# A minibinder against a Protochlamydia tetraphosphatase

An arginine on one strand of the target lay against the binder's first helix and also reached the backbone of a binder loop. That target was the asymmetrical bis(5'-nucleosyl)-tetraphosphatase of Protochlamydia, and the minibinder had 68 residues and three helices. All structures and binding outcomes here were computational estimates, and none was measured.

Target sequence: MPLKKDYSYGIIPIQRKEDKWYVLLIQQQAGHWSFPKGHADANESPKQAAERELFEETGLKITSYLSEEVFLEHYIFTFNKQRIDKTVAYFAALVEGEVVIQWSEIRSSQWILLSEACEKISFPEGKKLCHSVLKLLNLD

Starting binder: NEEEEIDERVMEIYDEVLEDASRKYGLSPDELEEAWDAAGEYPVTNEDELEAFAEAMRRVLREYAESQ

The arginine was R83. The binder's second helix ran past target F79, N80 and K81 to Q29 and A30, the central loop that followed lay along Y75, I76 and F77, and the third helix met A30 and R107. Each candidate carried one binder mutation and was compared with its parent, the best design up to that point.

## The third helix

With E to R at position 49, affinity for the target was predicted to fall sharply. The glutamate had only grazed target F123 and P124, yet the candidate could not be placed reliably on the target. Such slight contacts did not explain the result, although reversing the charge may have disturbed the binder itself. The mutation was discarded.

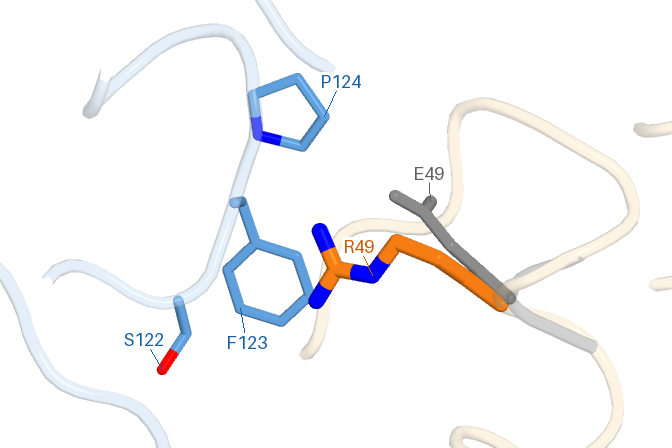
E to R at position 49, overlaid on the parent's pose, with the old side chain gray, the new one orange and target S122, F123 and P124 blue. Only one of the repeated predictions is pictured each time, with dashes for its possible hydrogen bonds; only those that persist from model to model count as bonds in the text.

With E to S at position 63, the modelled binder gripped the target far less well. The glutamate had formed a salt bridge with target R107, and no dependable arrangement of the complex emerged with serine. Because serine is short and a poor helix former as well as uncharged, the lost bridge was not necessarily the cause. E63 was retained.

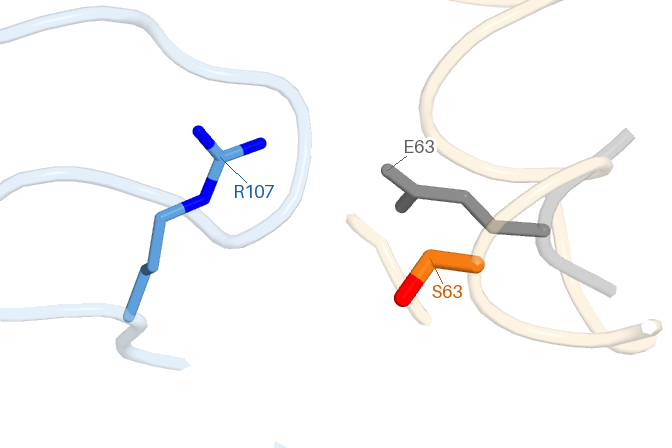
E to S at position 63, beside target R107.

## The central loop

The candidate with V to D at position 44 was computed to be strongly affinity-lowering. The valine's backbone had hydrogen-bonded to the backbone of target I76 and to R83, whereas the aspartate candidate had no well-defined placement. Valine's branched side chain favors an extended backbone, so it may have held the loop in shape for those bonds. The parent was kept.

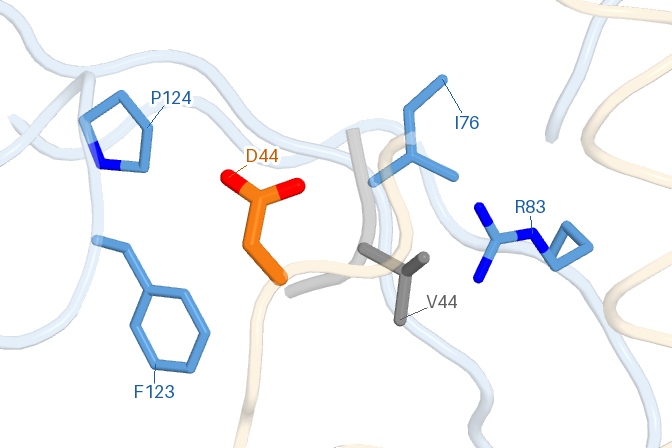
V to D at position 44, overlaid on the parent's pose near target I76, R83, F123 and P124.

The predicted outcome of E to Y at position 41 was a large loss of binding. Although close to the like-charged target D6, the glutamate had formed salt bridges with K37 and K86, hydrogen-bonded to Y75 and rested against Y75 and F77, while its backbone bonded to H32. The tyrosine candidate could not be positioned with confidence and was dropped. A bulky, neutral ring probably could not replace a carboxylate between lysines.

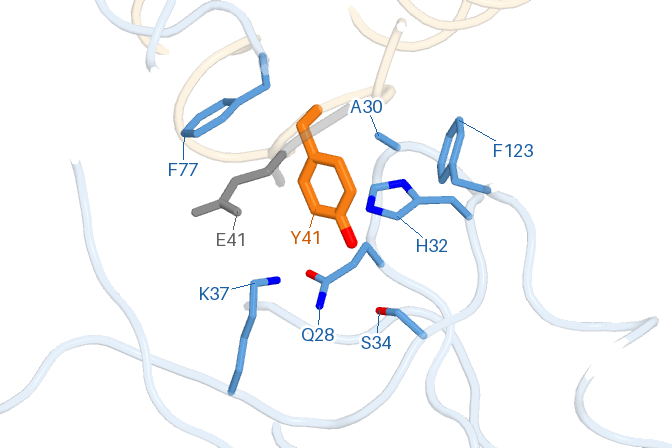
E to Y at position 41, overlaid on the parent's pose near target H32, K37, F77 and F123.

After G to L at position 40, affinity was expected to decrease steeply. The glycine had only brushed target Q28 and H32, but leucine left the binder without a convincing fit. Glycine takes little room and permits backbone angles that other residues resist, and either property may have mattered here. Leucine was not adopted.

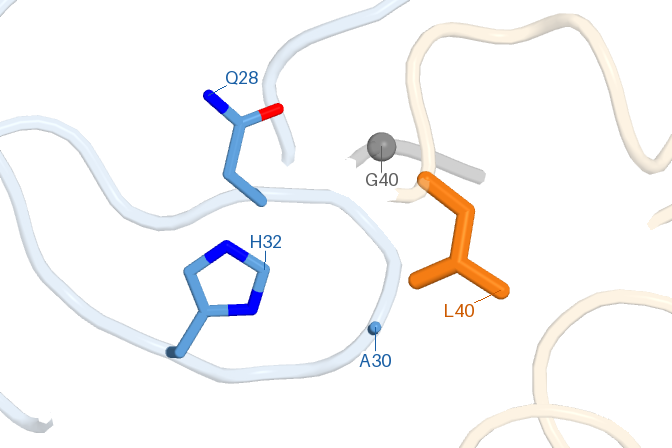
G to L at position 40, with target Q28, A30 and H32.

With Y to G at position 42, the binder was predicted to hold the target much more weakly. The tyrosine had packed against target F123, and without it the binder's placement became uncertain. Glycine removed the aromatic surface and probably also loosened the loop, so Y42 stayed.

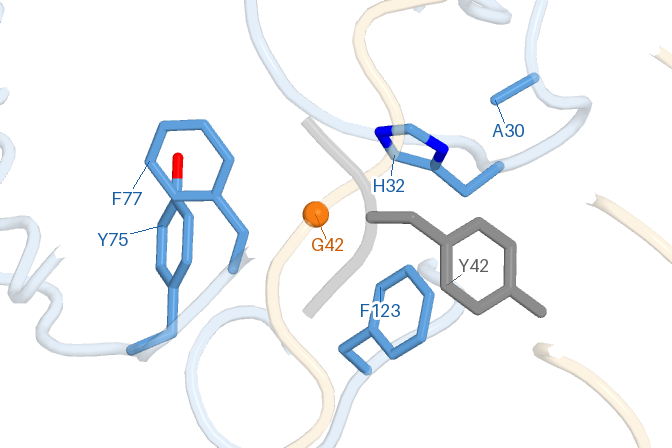
Y to G at position 42, overlaid on the parent's pose near target H32, Y75, F77 and F123.

The candidate with G to T at position 40 was modelled as affinity-lowering. Unlike glycine, threonine packed against target A30 and hydrogen-bonded to H32. However, the neighboring binder residue A39 lost its backbone hydrogen bond to target Q29 and its packing against Q29 and A30. As with leucine, a side chain here appeared to cost the surrounding fit more than it added, and glycine was kept.

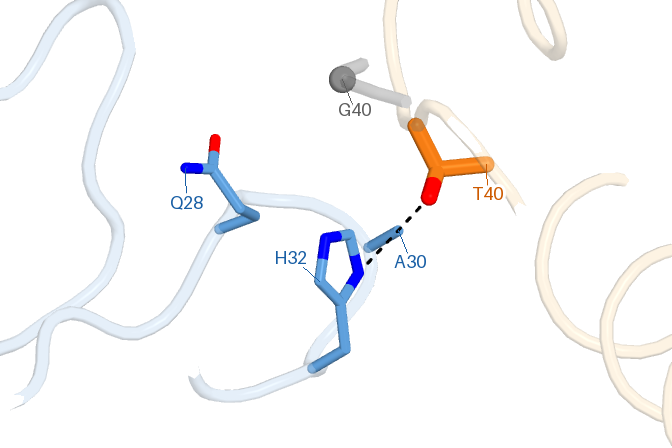
G to T at position 40, with target Q28, A30 and H32.

## The second helix and adjoining loop

The computed outcome of E to Q at position 33 was a large gain in binding. This second-helix residue packed against target K81 both before and after, so the contacts did not explain the gain. Removing a negative charge beside a lysine might have seemed unfavorable, but a neutral amide may have eased repulsion within this very acidic helix. The candidate became the parent.

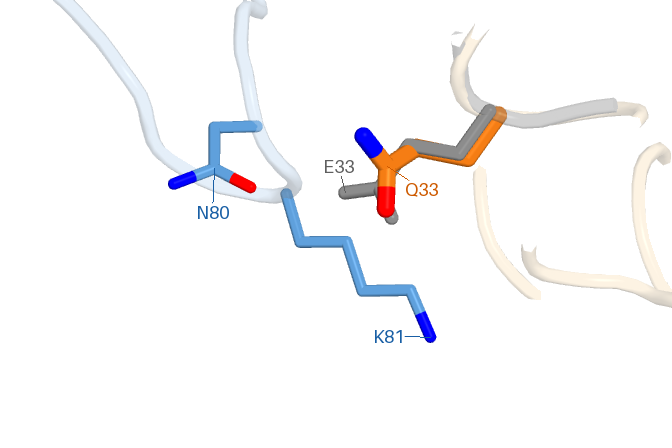
E to Q at position 33, beside target N80 and K81.

With V to Q at position 44, predicted affinity dropped sharply. The parent's loop backbone had bonded here to target I76 and R83, but the candidate yielded no trustworthy complex and was set aside. Since neutral glutamine fared as poorly as aspartate, charge alone was an unlikely explanation. Both lacked valine's compact, branched, nonpolar shape.

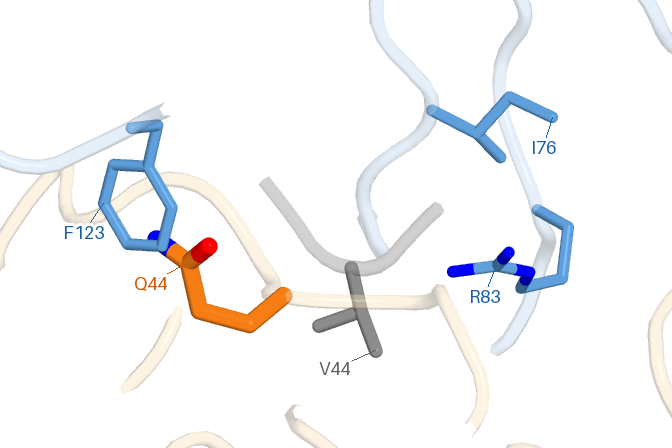
V to Q at position 44, overlaid on the parent's pose near target I76, R83 and F123.

With W to Y at position 36, the modelled binder gripped the target less well. From the second helix, tryptophan had packed against target A30 and hydrogen-bonded to T78, whereas tyrosine made only glancing contact with T78. The larger indole ring apparently spanned a gap that a phenol ring could not, and W36 remained.

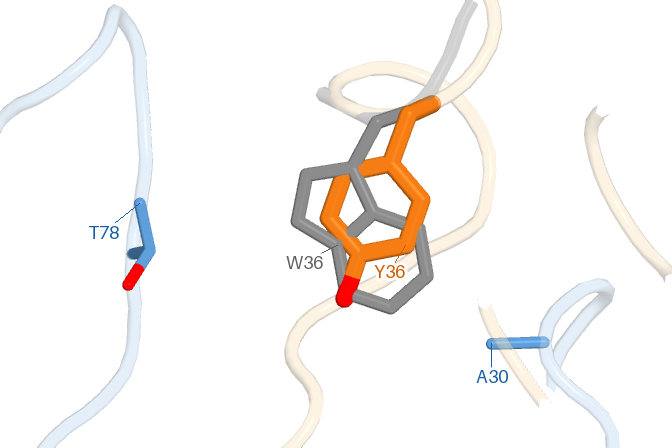
W to Y at position 36, with target A30 and T78.

The candidate with D to L at position 37 was predicted to be strongly affinity-lowering. The aspartate had lain against target F79 and hydrogen-bonded to the backbone of N80. Leucine touched both residues but could not make that bond. Binder V10 and M11 also lost their packing against target R83, as did binder Q33 against K81, suggesting that the bond helped seat the first and second helices. The mutation was rejected.

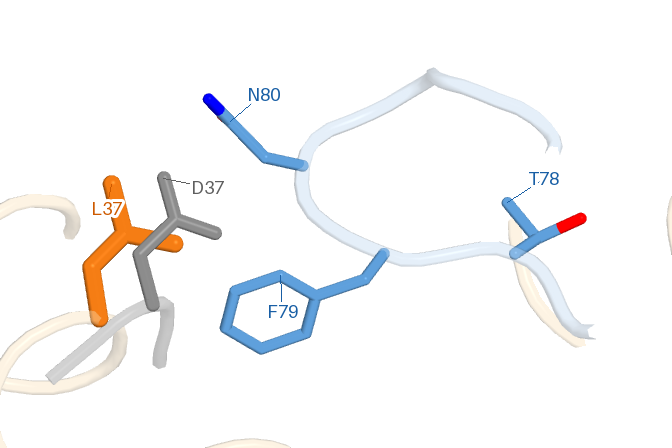
D to L at position 37, with target T78, F79 and N80.

## Polar positions facing the target's strands

The expected outcome of E to Q at position 63 was no real change in binding. The third helix's salt bridge to target R107 gave way to a faint contact, so the bridge appeared dispensable in this parent. Glutamine preserves the length and helical preference that serine lacked, which might explain their different outcomes, although they were tested in different parents. The glutamate was kept.

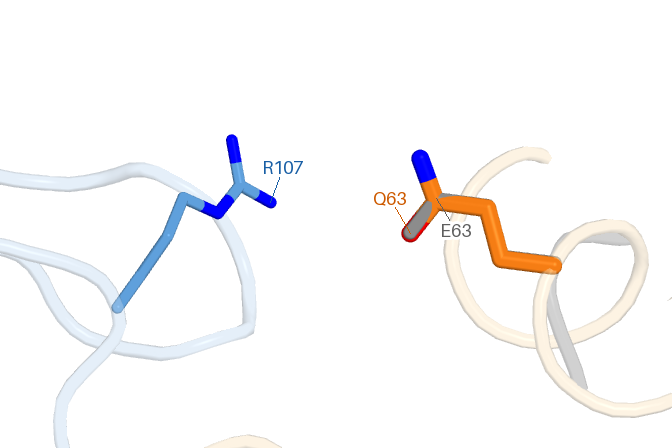
E to Q at position 63, beside target R107.

After T to N at position 45, affinity was predicted to increase. The threonine, in the central loop, had scarcely reached target Y75 and I76. Asparagine packed against Y75 and hydrogen-bonded to the backbone of I76, plausibly extending the attachment that binder V44 already made to that strand. This mutation was carried forward with Q33.

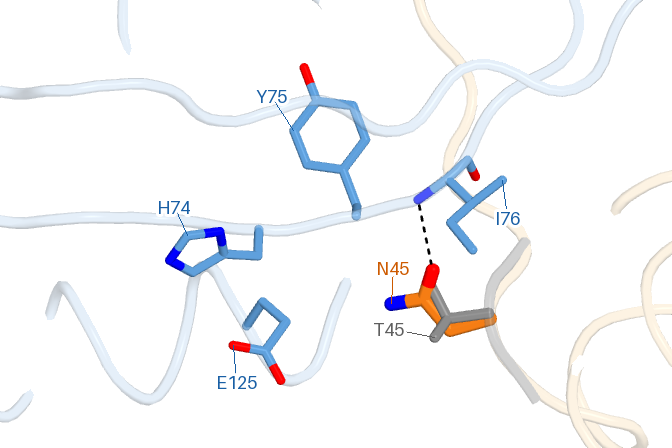
T to N at position 45, with target H74, Y75, I76 and E125.

## The helices facing target T78 to R83

With M to E at position 11, the binder's computed grip was far weaker. From the first helix, methionine had nestled against target T78, K81 and R83, while glutamate kept no stable contact. Despite their positive ends, the lysine and arginine probably offered this position their hydrocarbon stems, which would suit a flexible nonpolar partner. New packing between binder Y42 and target A30 did not compensate, and M11 stayed.

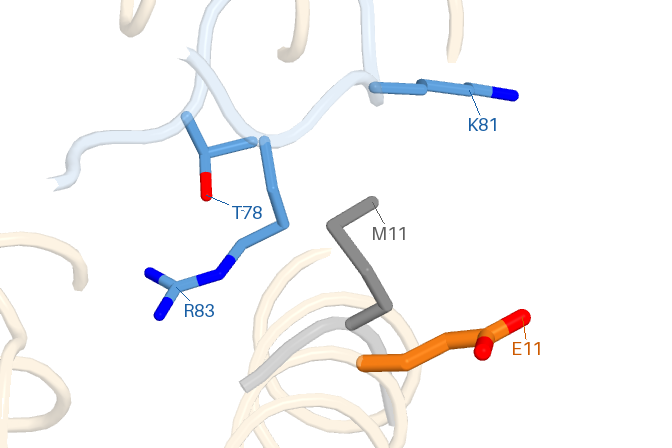
M to E at position 11, with target T78, K81 and R83.

The candidate with D to N at position 7 was modelled as affinity-enhancing. This first-helix residue still packed against target R83, but a hydrogen bond replaced its salt bridge, and binder E3 gained packing against target I76. The neutral amide may have let the acidic helix settle more favorably while still engaging the arginine. The candidate became the parent, retaining Q33 and N45.

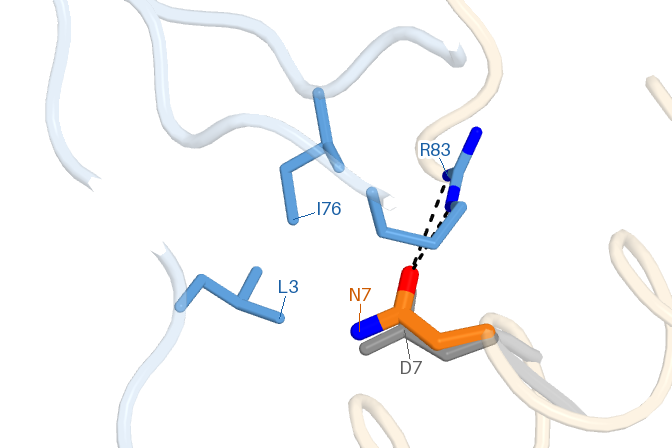
D to N at position 7, with target L3, I76 and R83.

The predicted outcome of D to S at position 37 was a large loss of binding. Serine kept the second helix in contact with target F79 but lost the hydrogen bond to the N80 backbone, and new packing of binder Q33 against N80 did not make up for it. A small polar residue and a larger nonpolar one had thus both lost the same bond, pointing to it as aspartate's likely contribution. The parent was kept.

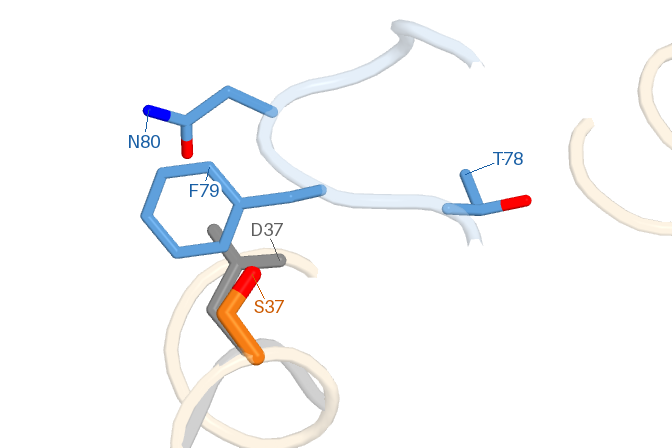
D to S at position 37, with target T78, F79 and N80.

## The interface as a whole

The best design combined D to N at position 7, E to Q at position 33 and T to N at position 45. It was predicted to bind far better than the starting design, and its interface was modelled with confidence.

Final binder: NEEEEINERVMEIYDEVLEDASRKYGLSPDELQEAWDAAGEYPVNNEDELEAFAEAMRRVLREYAESQ

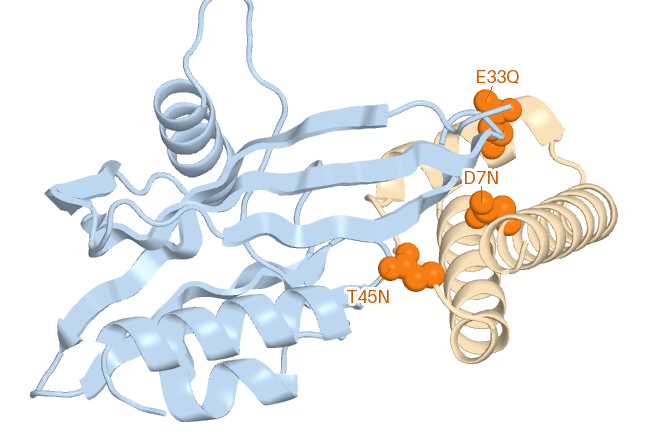
The final complex, with the target pale blue, the binder pale orange and the side chains that differed from the start as orange spheres.

The predictions favored a closely fitted central loop: glycine at 40, glutamate at 41 between target K37 and K86, an aromatic ring at 42 against F123, valine at 44 with its backbone paired to I76, and asparagine at 45 on the same strand. On the helices, they favored a flexible nonpolar side chain at 11, tryptophan at 36 spanning target A30 and T78, and aspartate at 37 bonded to the N80 backbone. Neutral amides were preferred to acids at 7 and 33, while position 63 accepted glutamate or glutamine.

The predictions disfavored adding a side chain at 40, removing the ring at 42 or shrinking it at 36, placing polar residues at 44, and replacing the acids at 37 and 41, as well as glutamate at 11, arginine at 49 and serine at 63. A nearby lysine or arginine on this target was not reason enough to supply an acid, and new contacts did not improve predicted binding when existing hydrogen bonds to the target's backbone were lost.